Side-chain swaps in a nanobody directed at an S-protein homolog

The target is an S-protein homolog from the mustard family, Brassicaceae. Its site spans several strands and adjoining loops, mixing nonpolar, aromatic and charged side chains.

Target sequence: MNNLFIFLILFSLCIEHTIGGEIKLVLVNELHNKVLAIRCKSKNDNLGDHDLRVGQSKRFEFSDNVWKTTLFWCNMWQAPSYRVHQRFDAYRSKWKRHLDPTYFWIAREDGVYFREDELYGYKPPVKRYDWNHTAP

Starting nanobody: QVQLVESGGGLVQPGGSLRLSCVDSRSTLSRYSMNWYRQAPGKERELVAALLLSGITSYADSVKGRFTISRDNAKNTVYLQMRDLKPEDTAVYYCNLFDQGTPRRTPWGQGTQVTVSS

In silico complex, binder last:
């Protein structure tokens, strides 16, 4: 086994990781029978519109700005009526507690749930918001 | 400002077919999730069919298998193809969109009358 070759491969992988320190934002559809439409934005970036079928998720990856003031906010709508909805801050730089964190926002029938990856174990999702309802 | 115009309604016998059209000369409809609604006399407006941005479609149970929503991007038009029409399909039909960017639903247009009589 060539230890220098293995070291160079591992070193190369480390360099690629440090270029863009990655925050992962995952939106999940745990509704029973509705499509979840999502839109997430920051001041300078629009992560686009996505439709999630029941059980699907969408993952976004990004880095903090140099000033550590990054804010991503998301809208979630229960399609196709779009009457049931929530808007929330989905990531702020000041929330970051470890390298390469993952933040989950989970749509359930009774509200929007949040969990973060933990270094030392699993914490179940906690409801952060009720759904808002608009007239047709 | 989006202003949707419905057309293609009319009087038809049970079992007949109609194709409704929804157009807007000022906006590109392929950028939006599009819905068809209907309102029968004395009833609330109800969602009939939807075409989401991703191309996902959904239908009310009462029209599933008989109605088809589609889009022609070259003509900037959304359609509702109605087949096997029944008296209970009699209503004014509206198209409407939800603009996820604002976010806001557009104002209702005049609609197009569909009458199914035996």
């Amino acid at each position: 086994m060539n230890n220098l070759f293995i070291f160079l491969i591992l070193f190369s992988l480390c360099i690629e990781h440090t270029i863009g320190g990655e925050i992962k934002l995952v939106l999940v559809n745990e509704l029973h029978n509705k499509v979840l439409a999502i839109r997430c934005k920051s001041k300078n970036d629009n992560l686009g519109d996505h439709d999630l079928r029941v059980g699907q998720s969408k993952r976004f990856e990004f880095s903090d700005n140099v000033w550590k003031t990054t804010l991503f906010w998301c809208n979630m709508w229960q399609a196709p009526s779009y009457r049931v909805h929530q808007r929330f801050d989905a990531y702020r730089s000041k929330w970051k507690r470890h390298l390469d964190p993952t933040y989950f926002w989970i749509a359930r029938e009774d509200g929007v749930y949040f969990r973060e990856d933990e270094l030392y174990g699993y914490k179940p999702p906690v409801k952060r918001y009720d759904w808002n309802h608009t007239a047709p | 400002q989006v202003q949707l115009v419905e057309s293609g309604g009319g009087l038809v016998q049970p079992g007949g077919s109609l194709r409704l059209s929804c157009v807007d000369s000022r906006s590109t409809l392929s950028r939006y999730s599009m819905n068809w609604y209907r309102q029968a006399p004395g009833k609330e407006r109800e969602l009939v069919a939807a075409l989401l941005l991703s191309g996902i479609t959904s239908y009310a149970d009462s029209v599933k298998g008989r109605f088809t929503i589609s889009r022609d991007n070259a003509k900037n038009t959304v359609y509702l193809q109605m087949r096997d029409l029944k008296p209970e399909d009699t209503a004014v039909y509206y198209c409407n969109l939800f603009d996820q960017g604002t976010p806001r639903r557009t104002p209702w247009g005049q609609g197009t009358q569909v009458t199914v009589s035996s």

Every structure described here, like every gain, loss or unchanged result, is a computational estimate rather than a measurement. Residues are numbered sequentially along each chain. Swaps are always made in the nanobody, and each variant is compared with the working design, the best so far.

For tryptophan's smaller aromatic relative tyrosine in place of Gln100, in CDR3, predicted binding is much higher. Glutamine lies against the target's Trp77 and Tyr82 and makes a backbone hydrogen bond to its Arg39. Tyrosine gives up that bond but keeps the aromatic contacts, reaches target Ala37 and Asp49, and hydrogen-bonds to target Asp51 and Tyr82. A ring with a polar tip seems to suit this mixed surface, and the swap enters the working design.

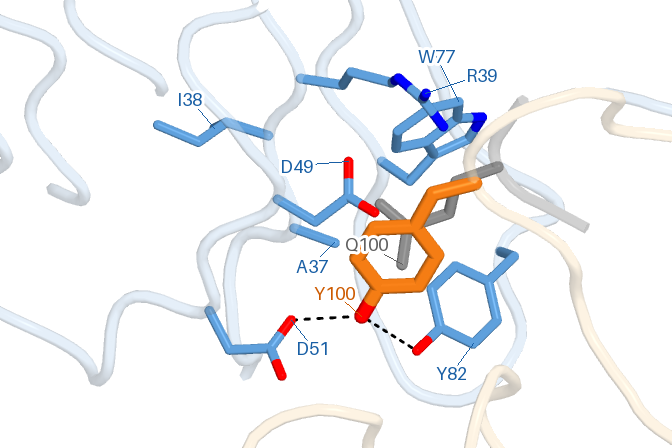
Tyrosine in place of Gln100 near Asp51, Trp77 and Tyr82, with the old side chain gray, the new one orange and target residues blue. Throughout, dashed lines are the polar contacts of just the one model drawn; the discussion ignores those that don't recur across predictions.

Given leucine in place of Phe98 and isoleucine in place of Arg105, the variant is expected to fall far short of the working design. The model cannot place it reliably. Phe98 rests against the target's Trp77 and Tyr82, while Arg105 only grazes its Ala135 and Pro136. The lost ring is the likelier cause, though the swaps are not separated.

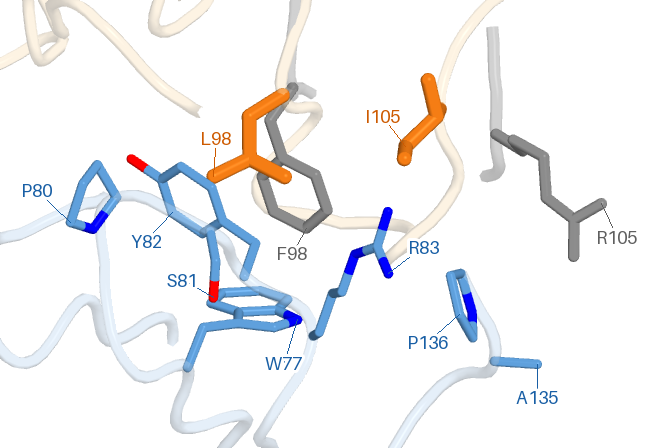
Leucine in place of Phe98 and isoleucine in place of Arg105, overlaid on the earlier pose near target Trp77, Tyr82 and Pro136.

With glutamate in place of Gly101, modelled binding drops. Glycine merely brushes the target's Arg39, whereas glutamate forms salt bridges with both Arg39 and Lys41. These contacts do not explain the loss; perhaps the loop needs glycine's backbone freedom.

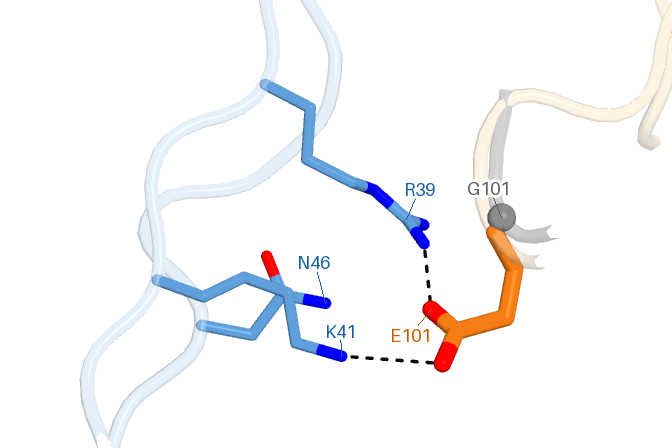
Glutamate in place of Gly101, beside target Arg39 and Lys41.

Per the model, aspartate in place of Ile56 with threonine in place of Tyr100 probably impairs recognition severely. No dependable pose emerges. Ile56, in CDR2, lies against the target's Val35 and Arg53, so aspartate substitutes charge for a nonpolar contact, while threonine lacks tyrosine's reach. Either could be responsible.

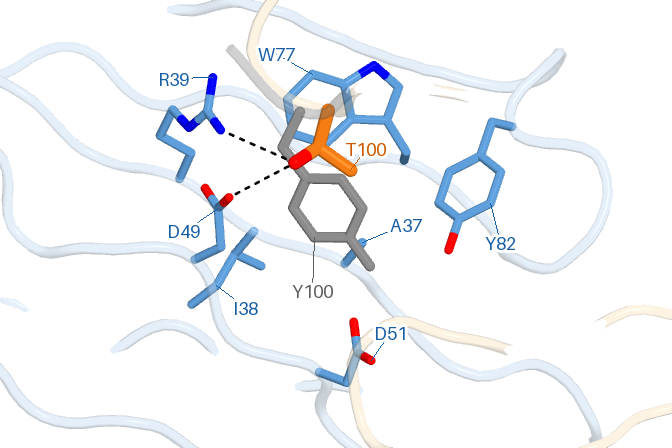
Threonine in place of Tyr100, with target Asp51, Trp77 and Tyr82.

For methionine in place of Leu52 and valine in place of Leu53, computed binding is higher. Methionine meets the same target residues as leucine: Val35, Asp51, Ala79 and Pro80. Valine leaves the target's Asp49 and just touches Asp51. The flexible methionine may fit better, or a smaller nonpolar group may suit the acidic neighbors. Both swaps are carried forward.

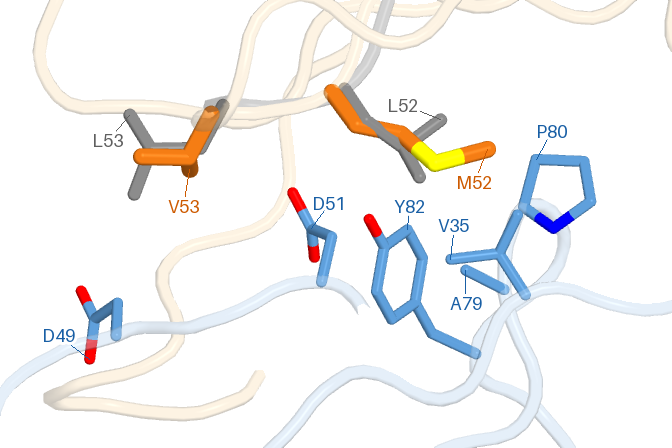
Methionine in place of Leu52 and valine in place of Leu53, near target Val35, Asp49, Asp51 and Pro80.

Given glycine in place of Ser33 and leucine in place of Pro103, the variant is expected to bind far less well than the working design. Its position on the target becomes uncertain. Ser33, in CDR1, touches and hydrogen-bonds to the target's Tyr82, and Pro103 sits against its Trp77. Both swaps could loosen a loop at this aromatic patch.

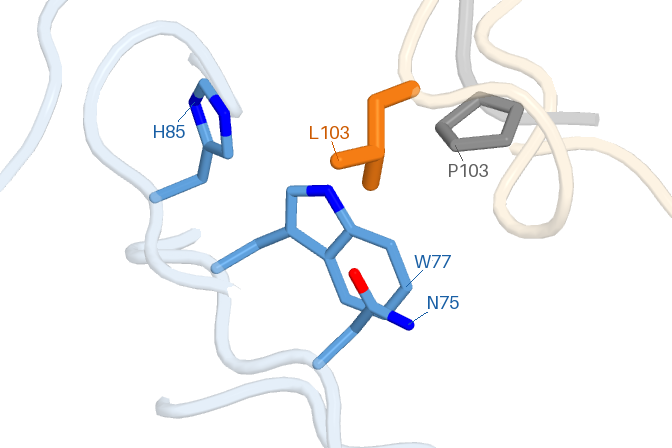
Leucine in place of Pro103, near target Asn75, Trp77 and His85.

With asparagine in place of Ser58, predicted binding falls. Serine scarcely reaches the target's Pro80, while asparagine presses against it. The closer contact brings no benefit, and the cause of the loss is unclear.

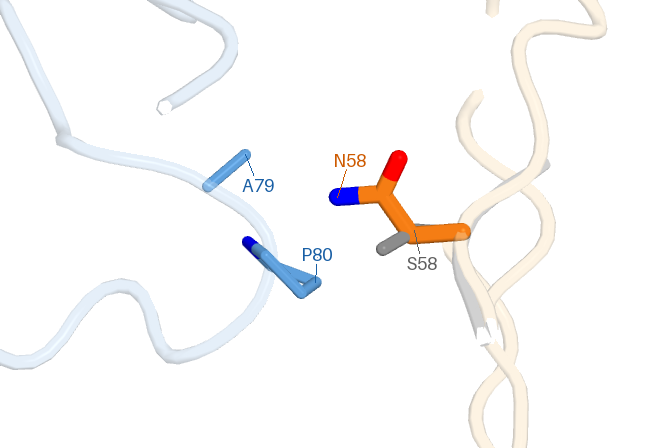
Asparagine in place of Ser58, beside target Ala79 and Pro80.

In the model, restoring leucine in place of Met52 while putting tryptophan in place of Tyr100 probably weakens recognition greatly. The complex has no trustworthy arrangement. Leu52 was tolerated earlier, so suspicion falls on tryptophan, which is bulkier than tyrosine and lacks its hydroxyl.

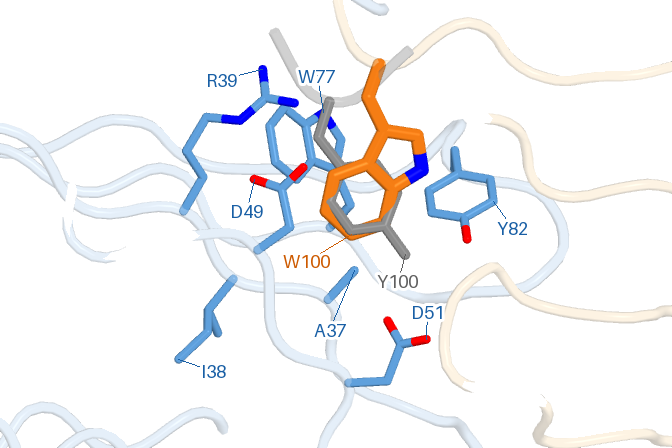
Tryptophan in place of Tyr100, among target Asp49, Asp51, Trp77 and Tyr82.

For leucine in place of Pro103 alone, predicted binding is much lower. Again the model finds no secure placement, so this swap could account for the earlier loss with Gly33. Leucine is also nonpolar, which suggests that proline's ring matters, both lying against the target's Trp77 and restraining CDR3.

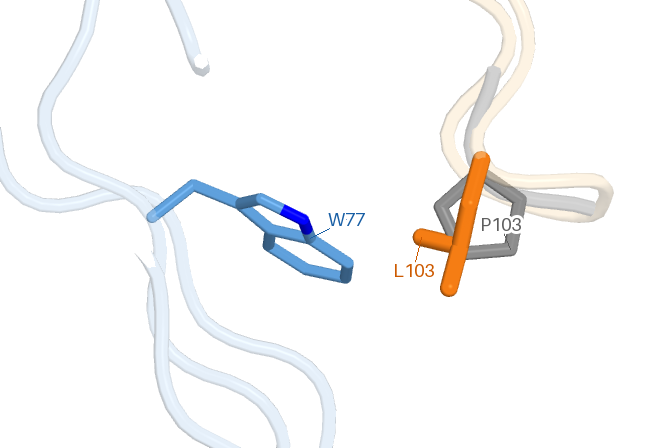
Leucine in place of Pro103, beside target Trp77.

Given histidine in place of Ser54 and tryptophan in place of Pro103, the variant is expected to trail the working design by a wide margin. Its pose is unresolved. Ser54 hydrogen-bonds to the target's Asp51 through both backbone and side chain, an arrangement that histidine may disrupt. Losing the proline might also suffice.

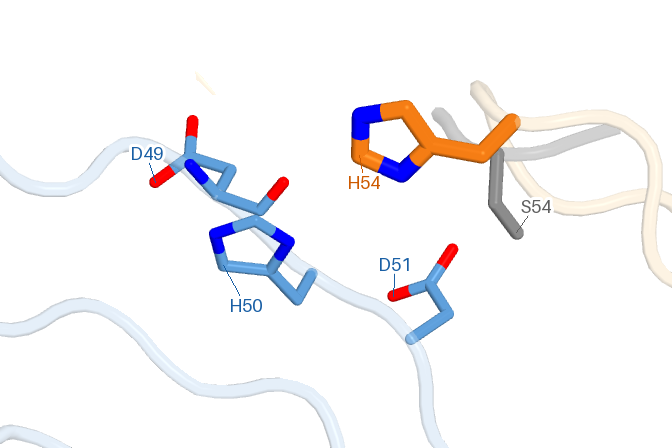
Histidine in place of Ser54, near target Asp49, His50 and Asp51.

With threonine in place of Ser54 and tryptophan in place of Ile56, modelled binding drops sharply. No reliable complex is obtained. Threonine keeps a hydroxyl but adds a methyl beside the target's Asp51, and tryptophan needs more room than isoleucine between its Val35 and Arg53. Crowding is plausible at either position.

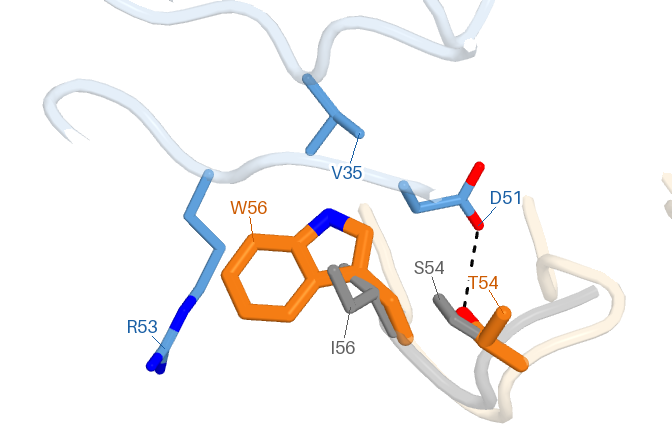
Threonine in place of Ser54 and tryptophan in place of Ile56, with target Val35, Asp51 and Arg53.

According to the model, alanine in place of Ser58 probably leaves recognition intact. Both residues only skim the target's Pro80, so the hydroxyl appears dispensable. The working design keeps its serine.

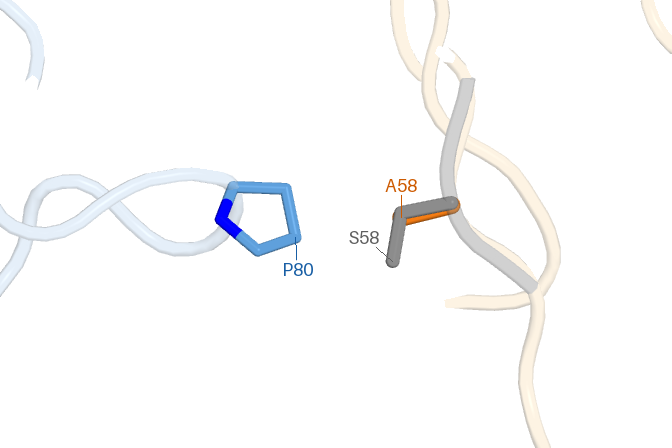
Alanine in place of Ser58, beside target Pro80.

For leucine in place of Ile56 and threonine in place of Ser58, computed binding is lower. Leucine retains the target's Val35 and Arg53 but loses the contact that isoleucine now makes with Asp51. Threonine lightly touches target Val35 and Pro80. Isoleucine's branching may fit better, although neither swap is isolated.

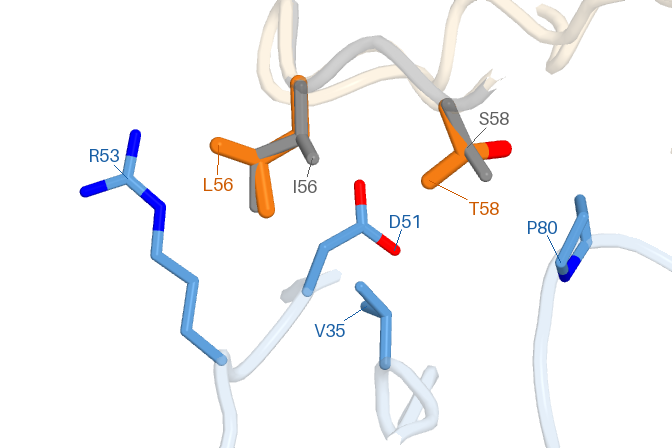
Leucine in place of Ile56 and threonine in place of Ser58, near target Val35, Arg53 and Pro80.

Given aspartate in place of Asn35, the variant is expected to fall short of the working design. The nanobody's asparagine hydrogen-bonds to the backbone of target Pro80. Aspartate cannot donate to that carbonyl and hardly makes contact, which probably explains the loss. Elsewhere, nanobody Met52 leaves target Asp51, and nanobody Arg105 gains a bond to the backbone of target Ser81.

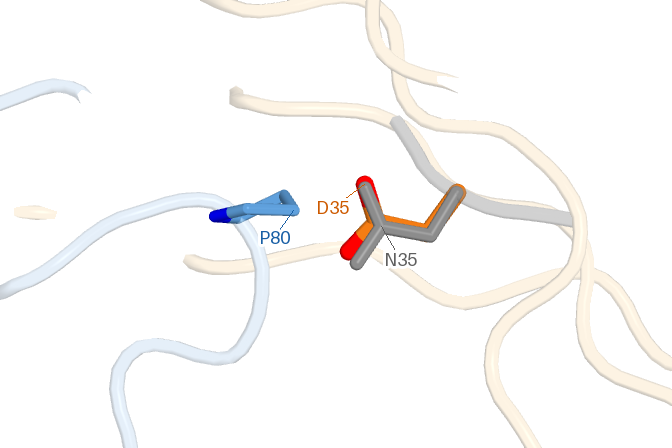
Aspartate in place of Asn35, beside target Pro80.

With leucine in place of Tyr100, predicted binding falls steeply. Leucine keeps contact with the target's Trp77 and recovers the backbone bond to Arg39, but loses Ala37, Asp49, Asp51 and Tyr82. The nanobody's Arg105 again bonds to target Ser81, without compensating. Nonpolar bulk alone seems a poor substitute for tyrosine's ring and hydroxyl.

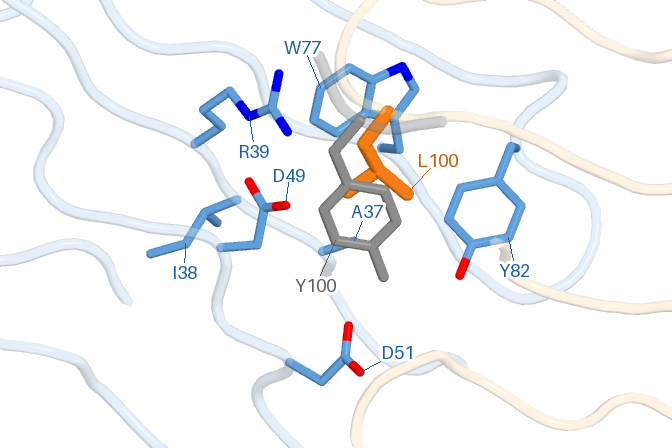
Leucine in place of Tyr100, among target Arg39, Asp51, Trp77 and Tyr82.

Per the model, alanine in place of Ser33 with aspartate in place of Ser58 probably enhances recognition. Alanine stays against the target's Tyr82 without serine's hydrogen bond, and aspartate remains at the fringe of Pro80. Nanobody Arg105 gains a bond to the backbone of target Pro136, while nanobody Met52 loses contact with target Asp51. These shifts do not clearly explain the gain, nor assign it to either swap. Both are retained.

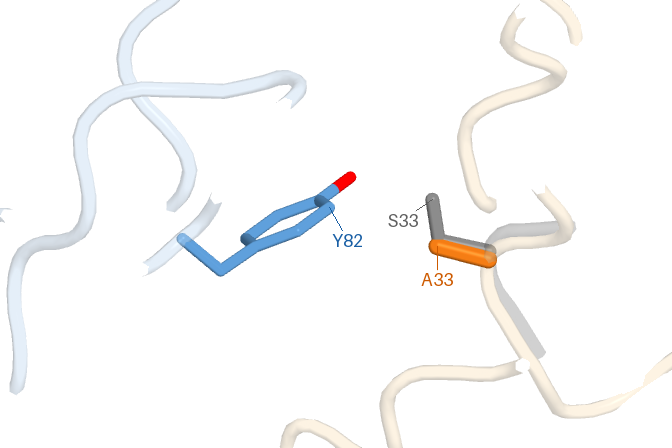
Alanine in place of Ser33, beside target Tyr82.

This design, carrying Ala33, Met52, Val53, Asp58 and Tyr100, is the best overall. It has a confidently modelled interface and is predicted to bind far better than the starting nanobody.

Final nanobody: QVQLVESGGGLVQPGGSLRLSCVDSRSTLSRYAMNWYRQAPGKERELVAALMVSGITDYADSVKGRFTISRDNAKNTVYLQMRDLKPEDTAVYYCNLFDYGTPRRTPWGQGTQVTVSS

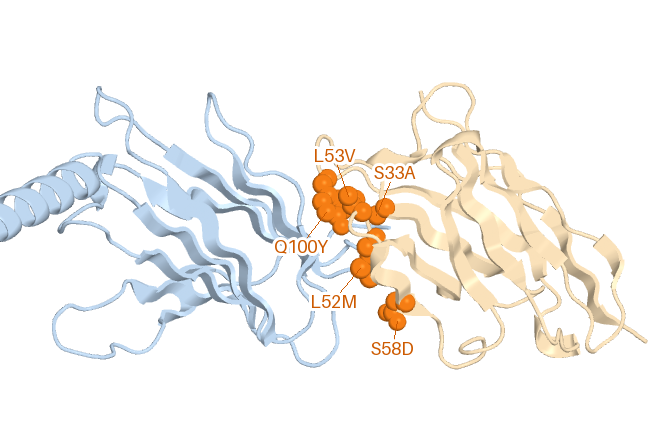
The final complex, with the target pale blue, the nanobody pale orange and side chains that differ from the start as orange spheres.

The predictions favor a nanobody that covers the target's Trp77 and Tyr82 with rings. Tyrosine at position 100, which also hydrogen-bonds to target Asp51, has the strongest support, alongside Pro103 and, less certainly, Phe98. Around the target's Val35 and Pro80, they favor medium-sized nonpolar side chains such as the nanobody's Met52 and Ile56. Its Asn35 supplies a donor to the Pro80 backbone, and its small Ser54 a hydroxyl for Asp51, although swaps at 54 appear only in pairs. Alanine at 33, valine at 53 and aspartate at 58 likewise have support only in combination.

The predictions argue against leucine at 100 or 103, aspartate at 35, glutamate at 101 and asparagine at 58, and more tentatively against added bulk at 54, 56 or 100. On this target, a new salt bridge or closer contact need not improve predicted binding.